Client: The target is a bacterial addiction module antidote protein of the HigA family: MIHEPLHPGEIIKELCINATGLTVTQVAKKLGVDRTTFSRLINGHAGISPEMAVRLSIALETPAAMWMNLQRDFDLYKAEKRRKKLRVEKITQAAA

My starting antibody Fv, numbered sequentially along each chain, is: VH: QVQLQQSGAEVKKPGESLKISCEASGYDFSKRWIGWVRQMPGKGLEWMGIILVLVWQIRYSPPFQGQVTITADRSITTAYLEWSSLKASDTAMYYCARGKSLLSFRFFDPWGQGTLVTVSS VL: DIQMTQSPDSLAVSLGERATINCESSQTLFNSNLGKNLLAWYQQKPGQPPKLLISWASTRASGVPDRFSGSGSGTSFTLTISSLQAEDVAVYYCQQSFTWRLTFGQGTRLEIK

The two are predicted to dock like this:
């Protein structure tokens, strides 16, 4: 069973809000960011920056790279859906 | 069809190590929690800990923190429960169970068939 | 951590009669973000793994007969079997999932009288 990747914001919302009962304001404070910054993240209006990945890694005791991998996988999935519309030629052959 | 297939029964001596497995099939392994539950002979159910592979979140119930290690191998869709040094008091049935909903540790369905571990001198 | 206390510890009920099992939590299980009580009921028949019966305090899992119902809110919850059948002989566990530190009640053994 292959499922499309979840938006990283959905995963963060589940772990930080739904799982804890904390409010958006309380979680933003614990992460050391503006409420608006965190709200945009969990609502899918912003991606995980490297700094946010570090903040999440501290708060949730996870490797920061795992958060960057989630963002990468999501972004690549979206980009791959447009593969057929991209006009790209191979460049792996060297000119003789 | 969603299945959790656990490794077979084990008979061990105190001080030995052990790693039991829970092989998952029929769903996206990394996006649902797997939990481990101990049931000592004639006793009730005890949550040991839970893992979400997608973000490598591992949460141990306090009595089990430092007593066991929960891991997983995403490439073979298998979760593991490991002891570095077994005690006679580790004699129990061990179940794995899958989170019923994506990313949610609220409810568990289905459960594995169980692995009986017997530790005796 | 949240303590879960079931009553009674064991119960004998005649076939076709009502069985009632209670579960009390040491704090509320109502999650205001979700608007739901985070309480489950599991059934464990002899020699079998546990099986999910009720989620969200009152929602029957797929394939669970209508005679099983869950009720309650906050700190007090009830599992009711409206007409006991022979196959209902089992140990029943409540479980809270208000936090990731999941806990079971001690279990209630149900037998035919």
């Amino acid at each position: 069973m292959i499922h499309e990747p979840l938006h990283p914001g959905e995963i963060i919302k589940e772990l930080c809000i739904n799982a804890t009962g904390l409010t958006v304001t309380q979680v933003a404070k614990k992460l050391g960011v503006d409420r608006t910054t965190f709200s945009r993240l969990i609502n899918g209006h912003a991606g995980i920056s490297p700094e946010m990945a570090v903040r999440l890694s501290i708060a949730l005791e996870t490797p920061a790279a795992m958060w960057m991998n989630l963002q990468r996988d999501f972004d690549l999935y979206k980009a791959e859906k447009r593969r057929k519309k991209l006009r790209v030629e191979k460049i792996t052959q060297a000119a003789a | 069809q969603v299945q959790l297939q656990q490794s077979g029964a084990e008979v061990k001596k105190p001080g030995e190590s052990l790693k039991i497995s829970c092989e998952a099939s029929g769903y996206d392994f990394s996006k649902r929690w797997i939990g481990w539950v101990r049931q000592m002979p004639g006793k009730g159910l005890e949550w040991m800990g839970i893992i979400l592979v997608l973000v490598w979140q591992i949460r141990y119930s306090p009595p089990f923190q430092g007593q066991v290690t929960i891991t997983a191998d995403r490439s073979i869709t298998t979760a593991y429960l490991e002891w570095s040094s077994l005690k006679a008091s580790d004699t129990a049935m061990y179940y794995c169970a899958r989170g019923k909903s994506l990313l949610s540790f609220r409810f568990f369905d289905p459960w594995g068939q169980g692995t009986l571990v017997t530790v005796s001198s | 951590d949240i303590q879960m206390t079931q009553s009674p510890d064991s119960l004998a009920v005649s076939l076709g009669e009502r069985a009632t099992i209670n579960c009390e939590s040491s704090q509320t299980l109502f999650n205001s973000n979700l608007g739901k009580n985070l309480l489950a009921w599991y059934q464990q028949k002899p020699g079998q793994p546990p099986k999910l019966l009720i989620s969200w305090a009152s929602t029957r899992a797929s394939g669970v007969p209508d005679r099983f119902s869950g009720s309650g809110s906050g700190t007090s919850f009830t599992l009711t079997i409206s007409s006991l059948q022979a196959e209902d002989v089992a140990v029943y566990y409540c479980q809270q999932s208000f936090t990731w530190r999941l806990t079971f009640g001690q279990g209630t053994r149900l037998e035919i009288k």

Consultant: Every structure and every verdict on binding here is computed, not measured.

Client: The first trial is light-chain Trp100Tyr, in CDR-L3, where the tryptophan has no steady target contact. Would ordering it give me a better binder?

Consultant: Yes, a better predicted binder, and it becomes the template. Tyr100 makes no steady contact either, but light-chain Asn33 now rests against target Gly21. Perhaps the smaller ring lets neighboring loops settle.

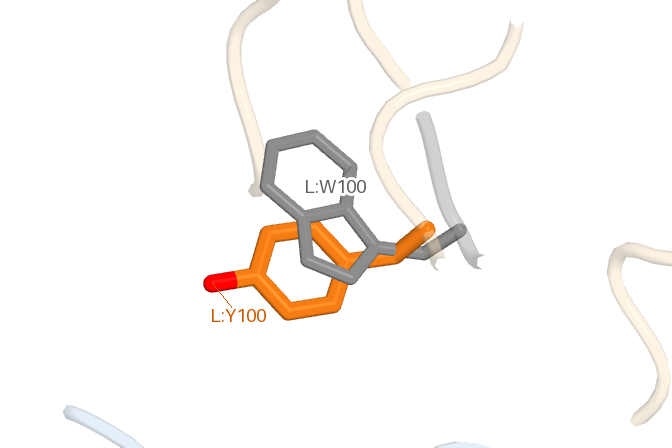
Light-chain Trp100Tyr, with no target residue near enough to draw; close-ups show old side chains gray, new ones orange and target residues blue. The close-ups each come from a single predicted structure, whose polar contacts are dashed; the text goes by what most predictions agree on, which may be fewer bonds.

Client: Heavy-chain Val55 in CDR-H2 touches target Trp67 and Leu70, while heavy-chain Arg106 in CDR-H3 hydrogen-bonds to target Asn18's backbone. Does Val55Met with Arg106Leu weaken binding?

Consultant: Yes, greatly, in the prediction. Met55 additionally reaches target Ile11, Leu15 and Met66, but Leu106 loses steady contact, and light-chain hydrogen bonds to target Ile17 and Asn18 disappear. Extra hydrophobic contact apparently cannot compensate, though neither swap is isolated.

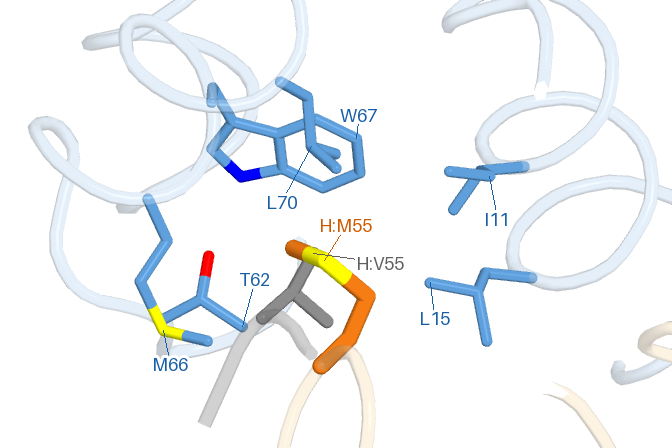
Heavy-chain Val55Met among target Ile11, Leu15, Met66, Trp67 and Leu70.

Client: Imagine heavy-chain Trp33Ile with Arg106Ile. Trp33, in CDR-H1, grazes target Leu15, and Arg106 has that backbone bond. How would affinity compare?

Consultant: Predicted affinity is far lower than the template's. No reliable pose emerges, so contacts cannot explain it. Isoleucine's side chain cannot donate arginine's hydrogen bond, but losing the tryptophan could matter too.

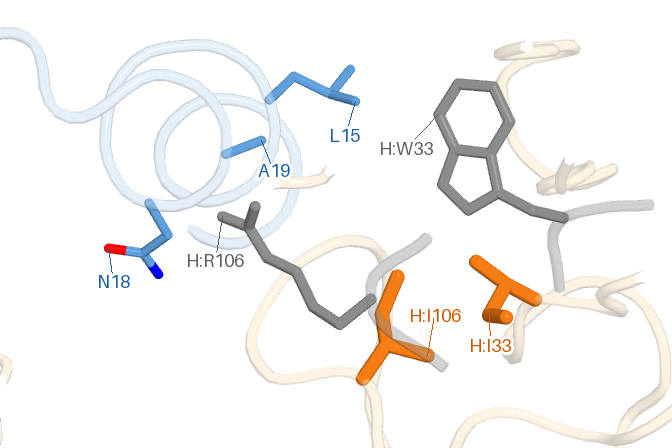
Heavy-chain Arg106Ile and Trp33Ile near target Leu15, Asn18 and Ala19.

Client: Heavy-chain Leu54 lies against target Ile11 and Leu70, and light-chain Leu34 against target Asn18. Does swapping them, Leu54Glu and Leu34Phe, loosen the hold?

Consultant: Yes, the modelled hold is much reduced. Glu54 keeps only Leu70, Phe34 just brushes target Glu14 and Asn18, and the light chain loses its bonds to Ile17 and Asn18. A charge beside hydrophobic residues is probably costly, and the ring may displace CDR-L1.

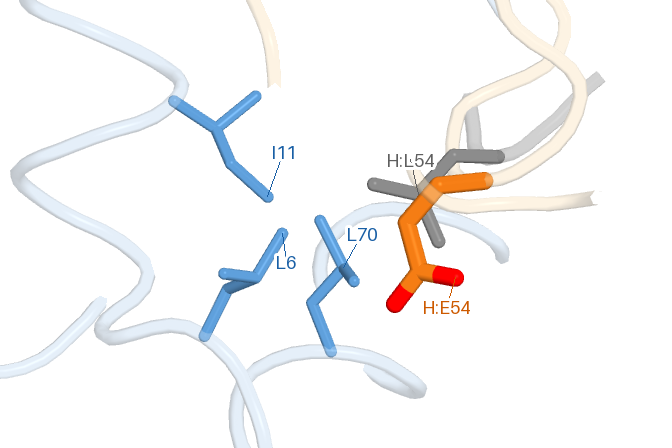
Heavy-chain Leu54Glu beside target Leu6, Ile11 and Leu70.

Client: Heavy-chain Leu103, in CDR-H3, nestles against target Leu6, Ile11 and Glu14. Would Leu103Trp be a better binder to order?

Consultant: No, it is predicted to be worse. Trp103 keeps Leu6 and Ile11 but loses Glu14, while heavy-chain Lys31, Leu54 and Val55 lose packing. The bulky ring seems to push its neighbors off the target.

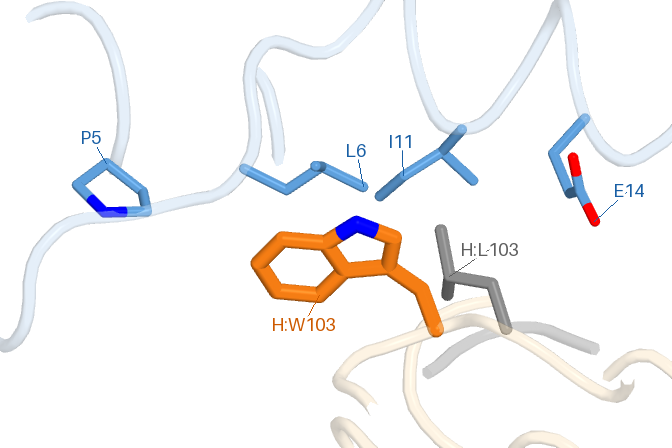
Heavy-chain Leu103Trp with target Pro5, Leu6, Ile11 and Glu14.

Client: Does heavy-chain Arg106Lys, at the residue bonded to target Asn18's backbone, weaken binding?

Consultant: Yes, predicted binding falls sharply. Lys106 forms a salt bridge with target Glu14 instead, and light-chain Asn33 lets go of target Ile17 and Gly21. Positive charge alone seems insufficient. Arginine's hydrogen-bonding guanidinium group probably matters, which fits the leucine and isoleucine variants too.

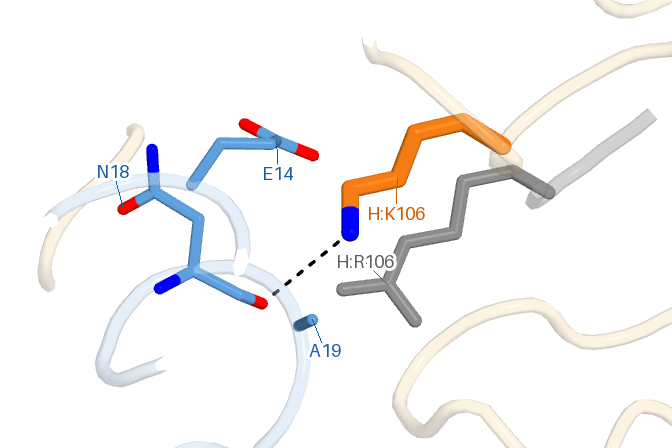
Heavy-chain Arg106Lys near target Glu14, Asn18 and Ala19.

Client: Heavy-chain Ser104 only skims target Glu14. How would a version differing just by Ser104Gly compare?

Consultant: Its computed affinity is far lower. Gly104 has no steady contact, heavy-chain Leu103 loses Glu14, and heavy-chain Lys31 loses target Leu6. Serine may help shape CDR-H3, which glycine would leave more flexible.

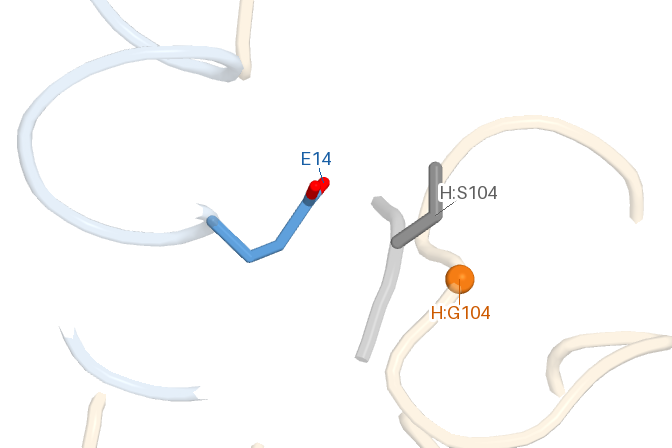
Heavy-chain Ser104Gly beside target Glu14.

Client: Light-chain Asn33 hydrogen-bonds to the backbones of target Ile17 and Leu22 and touches Gly21; light-chain Phe98 grazes target Ala19. Does Asn33Gln with Phe98Val reduce the hold?

Consultant: Yes, the predicted hold is weaker. Gln33 merely brushes Ile17 and target Asn18, Val98 brushes Asn18, and light-chain Asn31 and Leu34 lose Asn18. Backbone bonds need precise reach, so glutamine may be too long, although valine could share the blame.

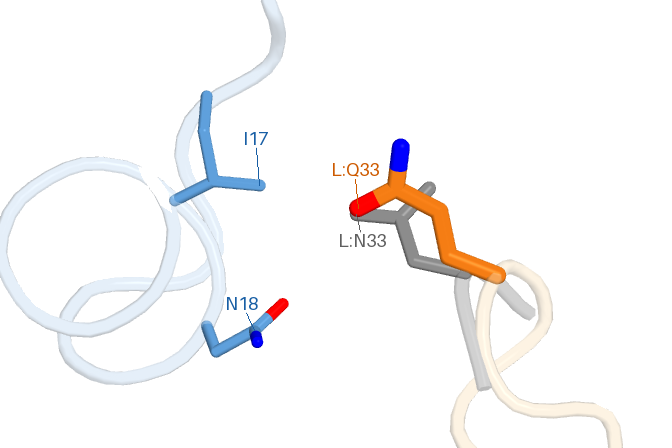
Light-chain Asn33Gln near target Ile17 and Asn18, with the old binder laid onto the new pose.

Client: Heavy-chain Leu52 sits against target Leu15, and heavy-chain Phe105 against target Ala19. Would ordering Leu52Val with Phe105Leu improve my binder?

Consultant: No, expect a much worse one. The model finds no trustworthy pose. Both swaps shrink hydrophobic side chains and might leave gaps, but that is conjecture.

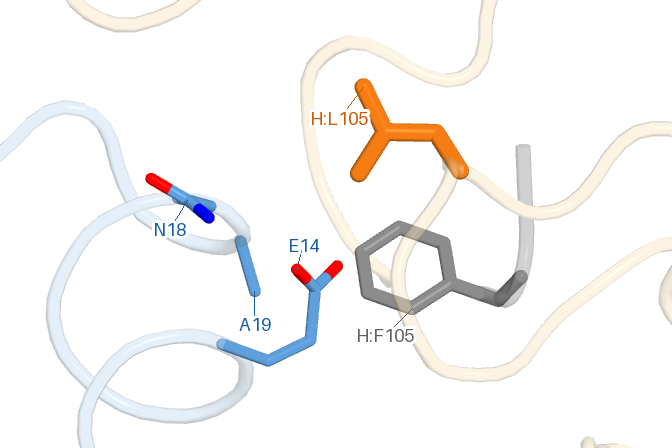
Heavy-chain Phe105Leu near target Glu14, Asn18 and Ala19, with the variant laid onto the earlier pose.

Client: Does heavy-chain Ser104Ala with light-chain Leu34Gly weaken binding? The serine skims target Glu14, and the leucine covers target Asn18.

Consultant: Yes, severely, according to the model. Ala104 still skims Glu14, but Gly34 has no steady contact, and light-chain Asn31 and Asn33 lose their bonds to Asn18 and target Ile17. Leucine may brace CDR-L1, though the missing serine hydroxyl could also count.

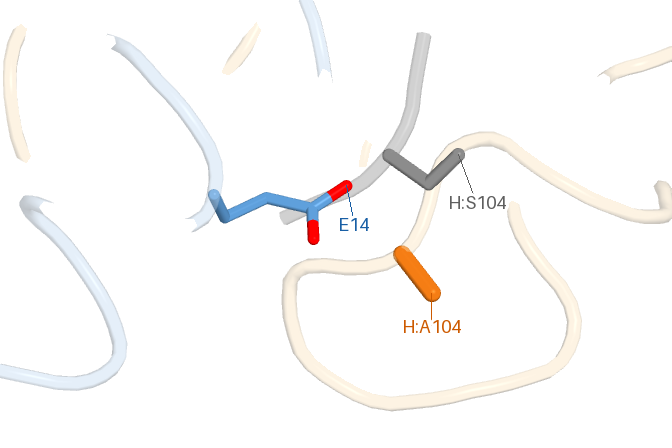
Heavy-chain Ser104Ala beside target Glu14.

Client: Heavy-chain Gln57 bonds to target Leu60's backbone and touches Thr62; light-chain Asn31 bonds to target Asn18's backbone. Imagine Gln57Asp with Asn31Asp. Where does affinity land?

Consultant: Far below the template in the prediction, with no dependable pose. Aspartate's side chain cannot donate to a backbone carbonyl, and nearby target glutamates might repel it. Either swap could be responsible.

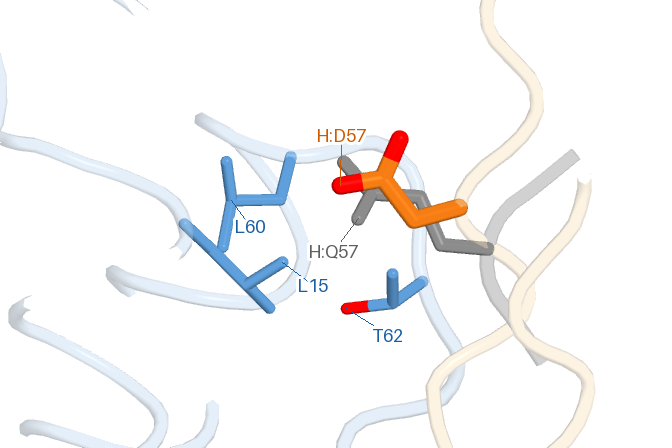
Heavy-chain Gln57Asp near target Leu15, Leu60 and Thr62.

Client: Does heavy-chain Ser104Tyr, replacing that light touch on target Glu14, reduce the hold?

Consultant: Yes, the computed hold drops steeply. Tyr104 reaches target Asn18, but heavy-chain Lys31, Val55 and Gln57 lose packing. Taken with glycine and alanine, this suggests the loop needs a side chain both small and polar.

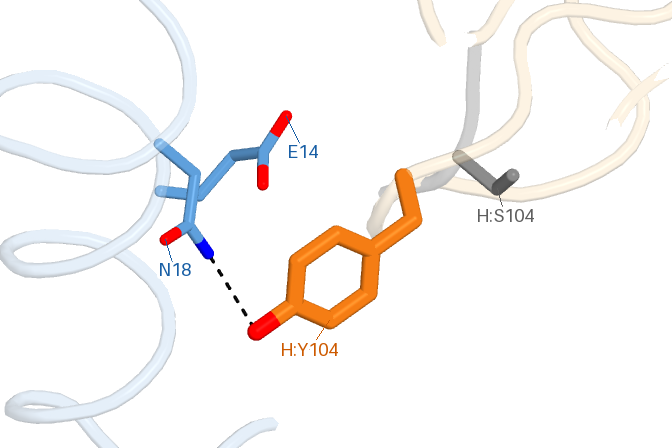
Heavy-chain Ser104Tyr near target Glu14 and Asn18, with the old binder laid onto the new pose.

Client: Would ordering heavy-chain Val55Trp, where valine meets target Trp67 and Leu70, give me a better binder?

Consultant: No, a far worse one is predicted, and it has no convincing pose. The site may lack room for a larger side chain, which would also fit the methionine variant.

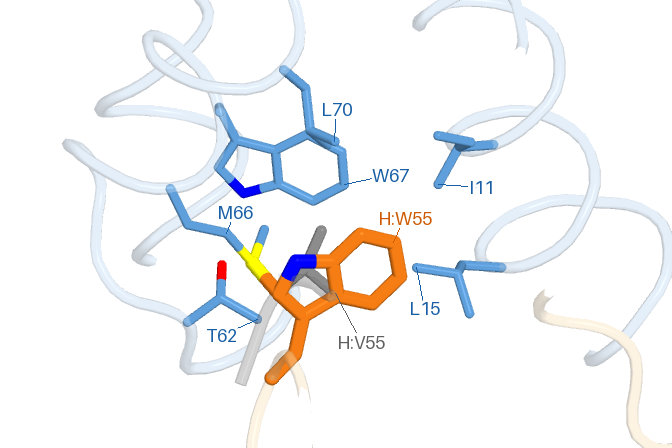
Heavy-chain Val55Trp among target Ile11, Leu15, Met66, Trp67 and Leu70.

Client: Heavy-chain Leu54 touches target Ile11 and Leu70, while light-chain Tyr100 has no steady contact. Does Leu54Ile with Tyr100Arg weaken binding?

Consultant: No, it strengthens predicted binding, and both swaps enter the template. Ile54 keeps only Leu70, Arg100 hydrogen-bonds to target Leu15's backbone, and heavy-chain Arg106 gains a salt bridge with target Glu14. Unlike glutamate, isoleucine keeps the site hydrophobic, which probably suits it. This trial cannot divide the credit.

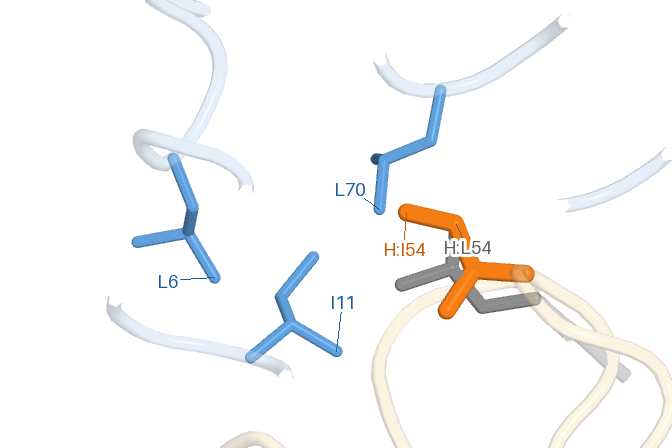
Heavy-chain Leu54Ile beside target Leu6, Ile11 and Leu70.

Client: Imagine that template with heavy-chain Gln57Met and light-chain Ser97Gly. The glutamine bonds to target Leu60's backbone and touches Thr62; the serine has no steady contact. How does affinity compare?

Consultant: Predicted affinity is higher, so this becomes the template. Met57 trades the hydrogen bond for packing against target Leu15, Leu60 and Thr62, and heavy-chain Leu102 gains target Leu6. Gly97 makes no steady contact, and salt bridges to target Glu14 and Glu61 disappear. Methionine plausibly suits this leucine-lined spot, though glycine may help indirectly.

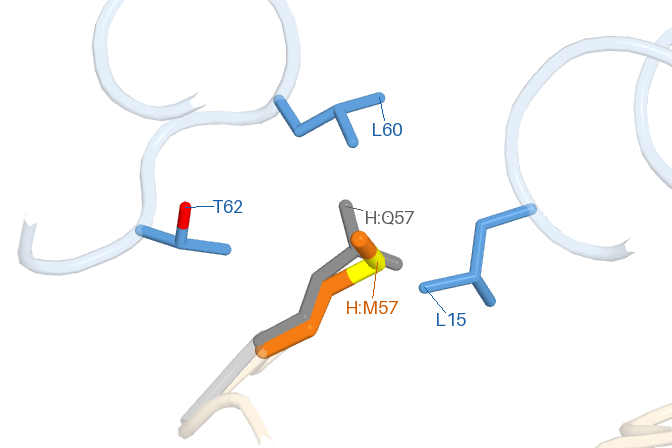
Heavy-chain Gln57Met with target Leu15, Leu60 and Thr62.

Client: In this template, light-chain Arg100 only grazes target Leu15, Ala19 and Thr20. Does Arg100Tyr reduce the hold?

Consultant: No, the predicted hold is about the same, so the template keeps arginine. Tyr100 bonds to Leu15's backbone and touches Ala19, while heavy-chain Met57 loses target Leu60. This hints that Ile54 drove the earlier paired gain, though the background has since changed.

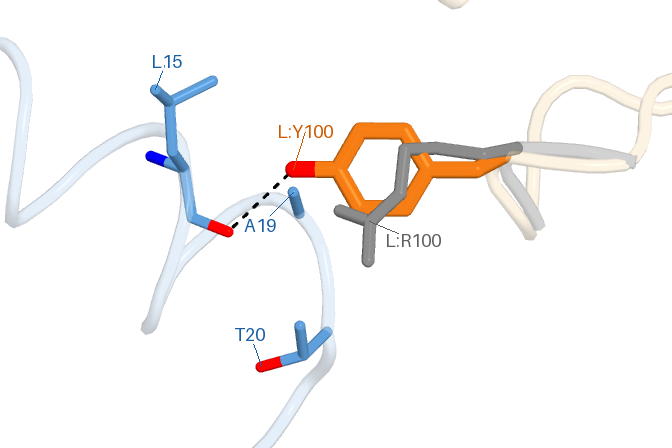
Light-chain Arg100Tyr near target Leu15, Ala19 and Thr20.

Client: Which design is best overall?

Consultant: The one carrying heavy-chain Leu54Ile and Gln57Met with light-chain Ser97Gly and Trp100Arg. It is predicted to bind far better than the start, with a confidently modelled interface.

Its sequence is: VH: QVQLQQSGAEVKKPGESLKISCEASGYDFSKRWIGWVRQMPGKGLEWMGIILVIVWMIRYSPPFQGQVTITADRSITTAYLEWSSLKASDTAMYYCARGKSLLSFRFFDPWGQGTLVTVSS VL: DIQMTQSPDSLAVSLGERATINCESSQTLFNSNLGKNLLAWYQQKPGQPPKLLISWASTRASGVPDRFSGSGSGTSFTLTISSLQAEDVAVYYCQQGFTRRLTFGQGTRLEIK

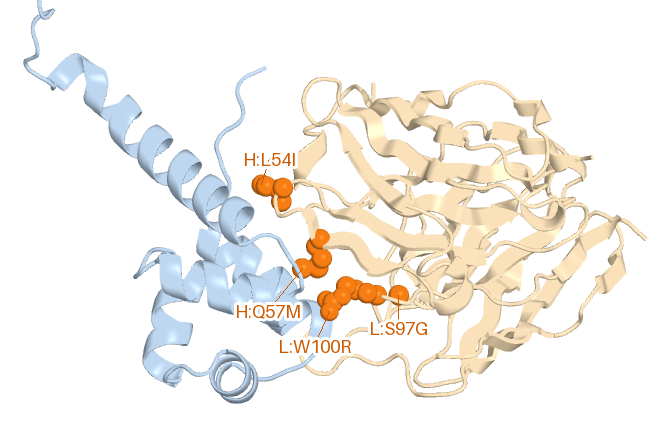
The final complex, with the target pale blue, the binder pale orange and side chains that differ from the start as orange spheres.

Client: What does this target want from a binder?

Consultant: The predictions favor medium-sized hydrophobic side chains over its nonpolar surface. Heavy-chain Leu52, Ile54, Val55 and Met57 cover target Leu15, Leu60, Trp67 and Leu70, while heavy-chain Leu102 and Leu103 meet target Leu6, with Leu103 also reaching Ile11. Aromatic rings sit alongside: heavy-chain Trp56 on target Pro63 and Met66, and heavy-chain Phe105 on target Ala19.

They also favor well-placed hydrogen bonds to the target's backbone: heavy-chain Arg106 to Asn18, heavy-chain Arg59 to Leu60, and light-chain Asn33 to Leu22, with light-chain Leu34 packed against Asn18. Keep serine at heavy-chain 104, despite its slight contact. Light-chain 100 accepts arginine or tyrosine.

Avoid tryptophan at heavy-chain 55 or 103, and any replacement for Arg106, even lysine. Acidic residues at heavy-chain 54 and 57 and changes to light-chain 31, 33 and 34 look unfavorable too, though that evidence comes from paired swaps. A salt bridge to target Glu14 appears in both stronger and weaker predicted binders, so it is a poor guide.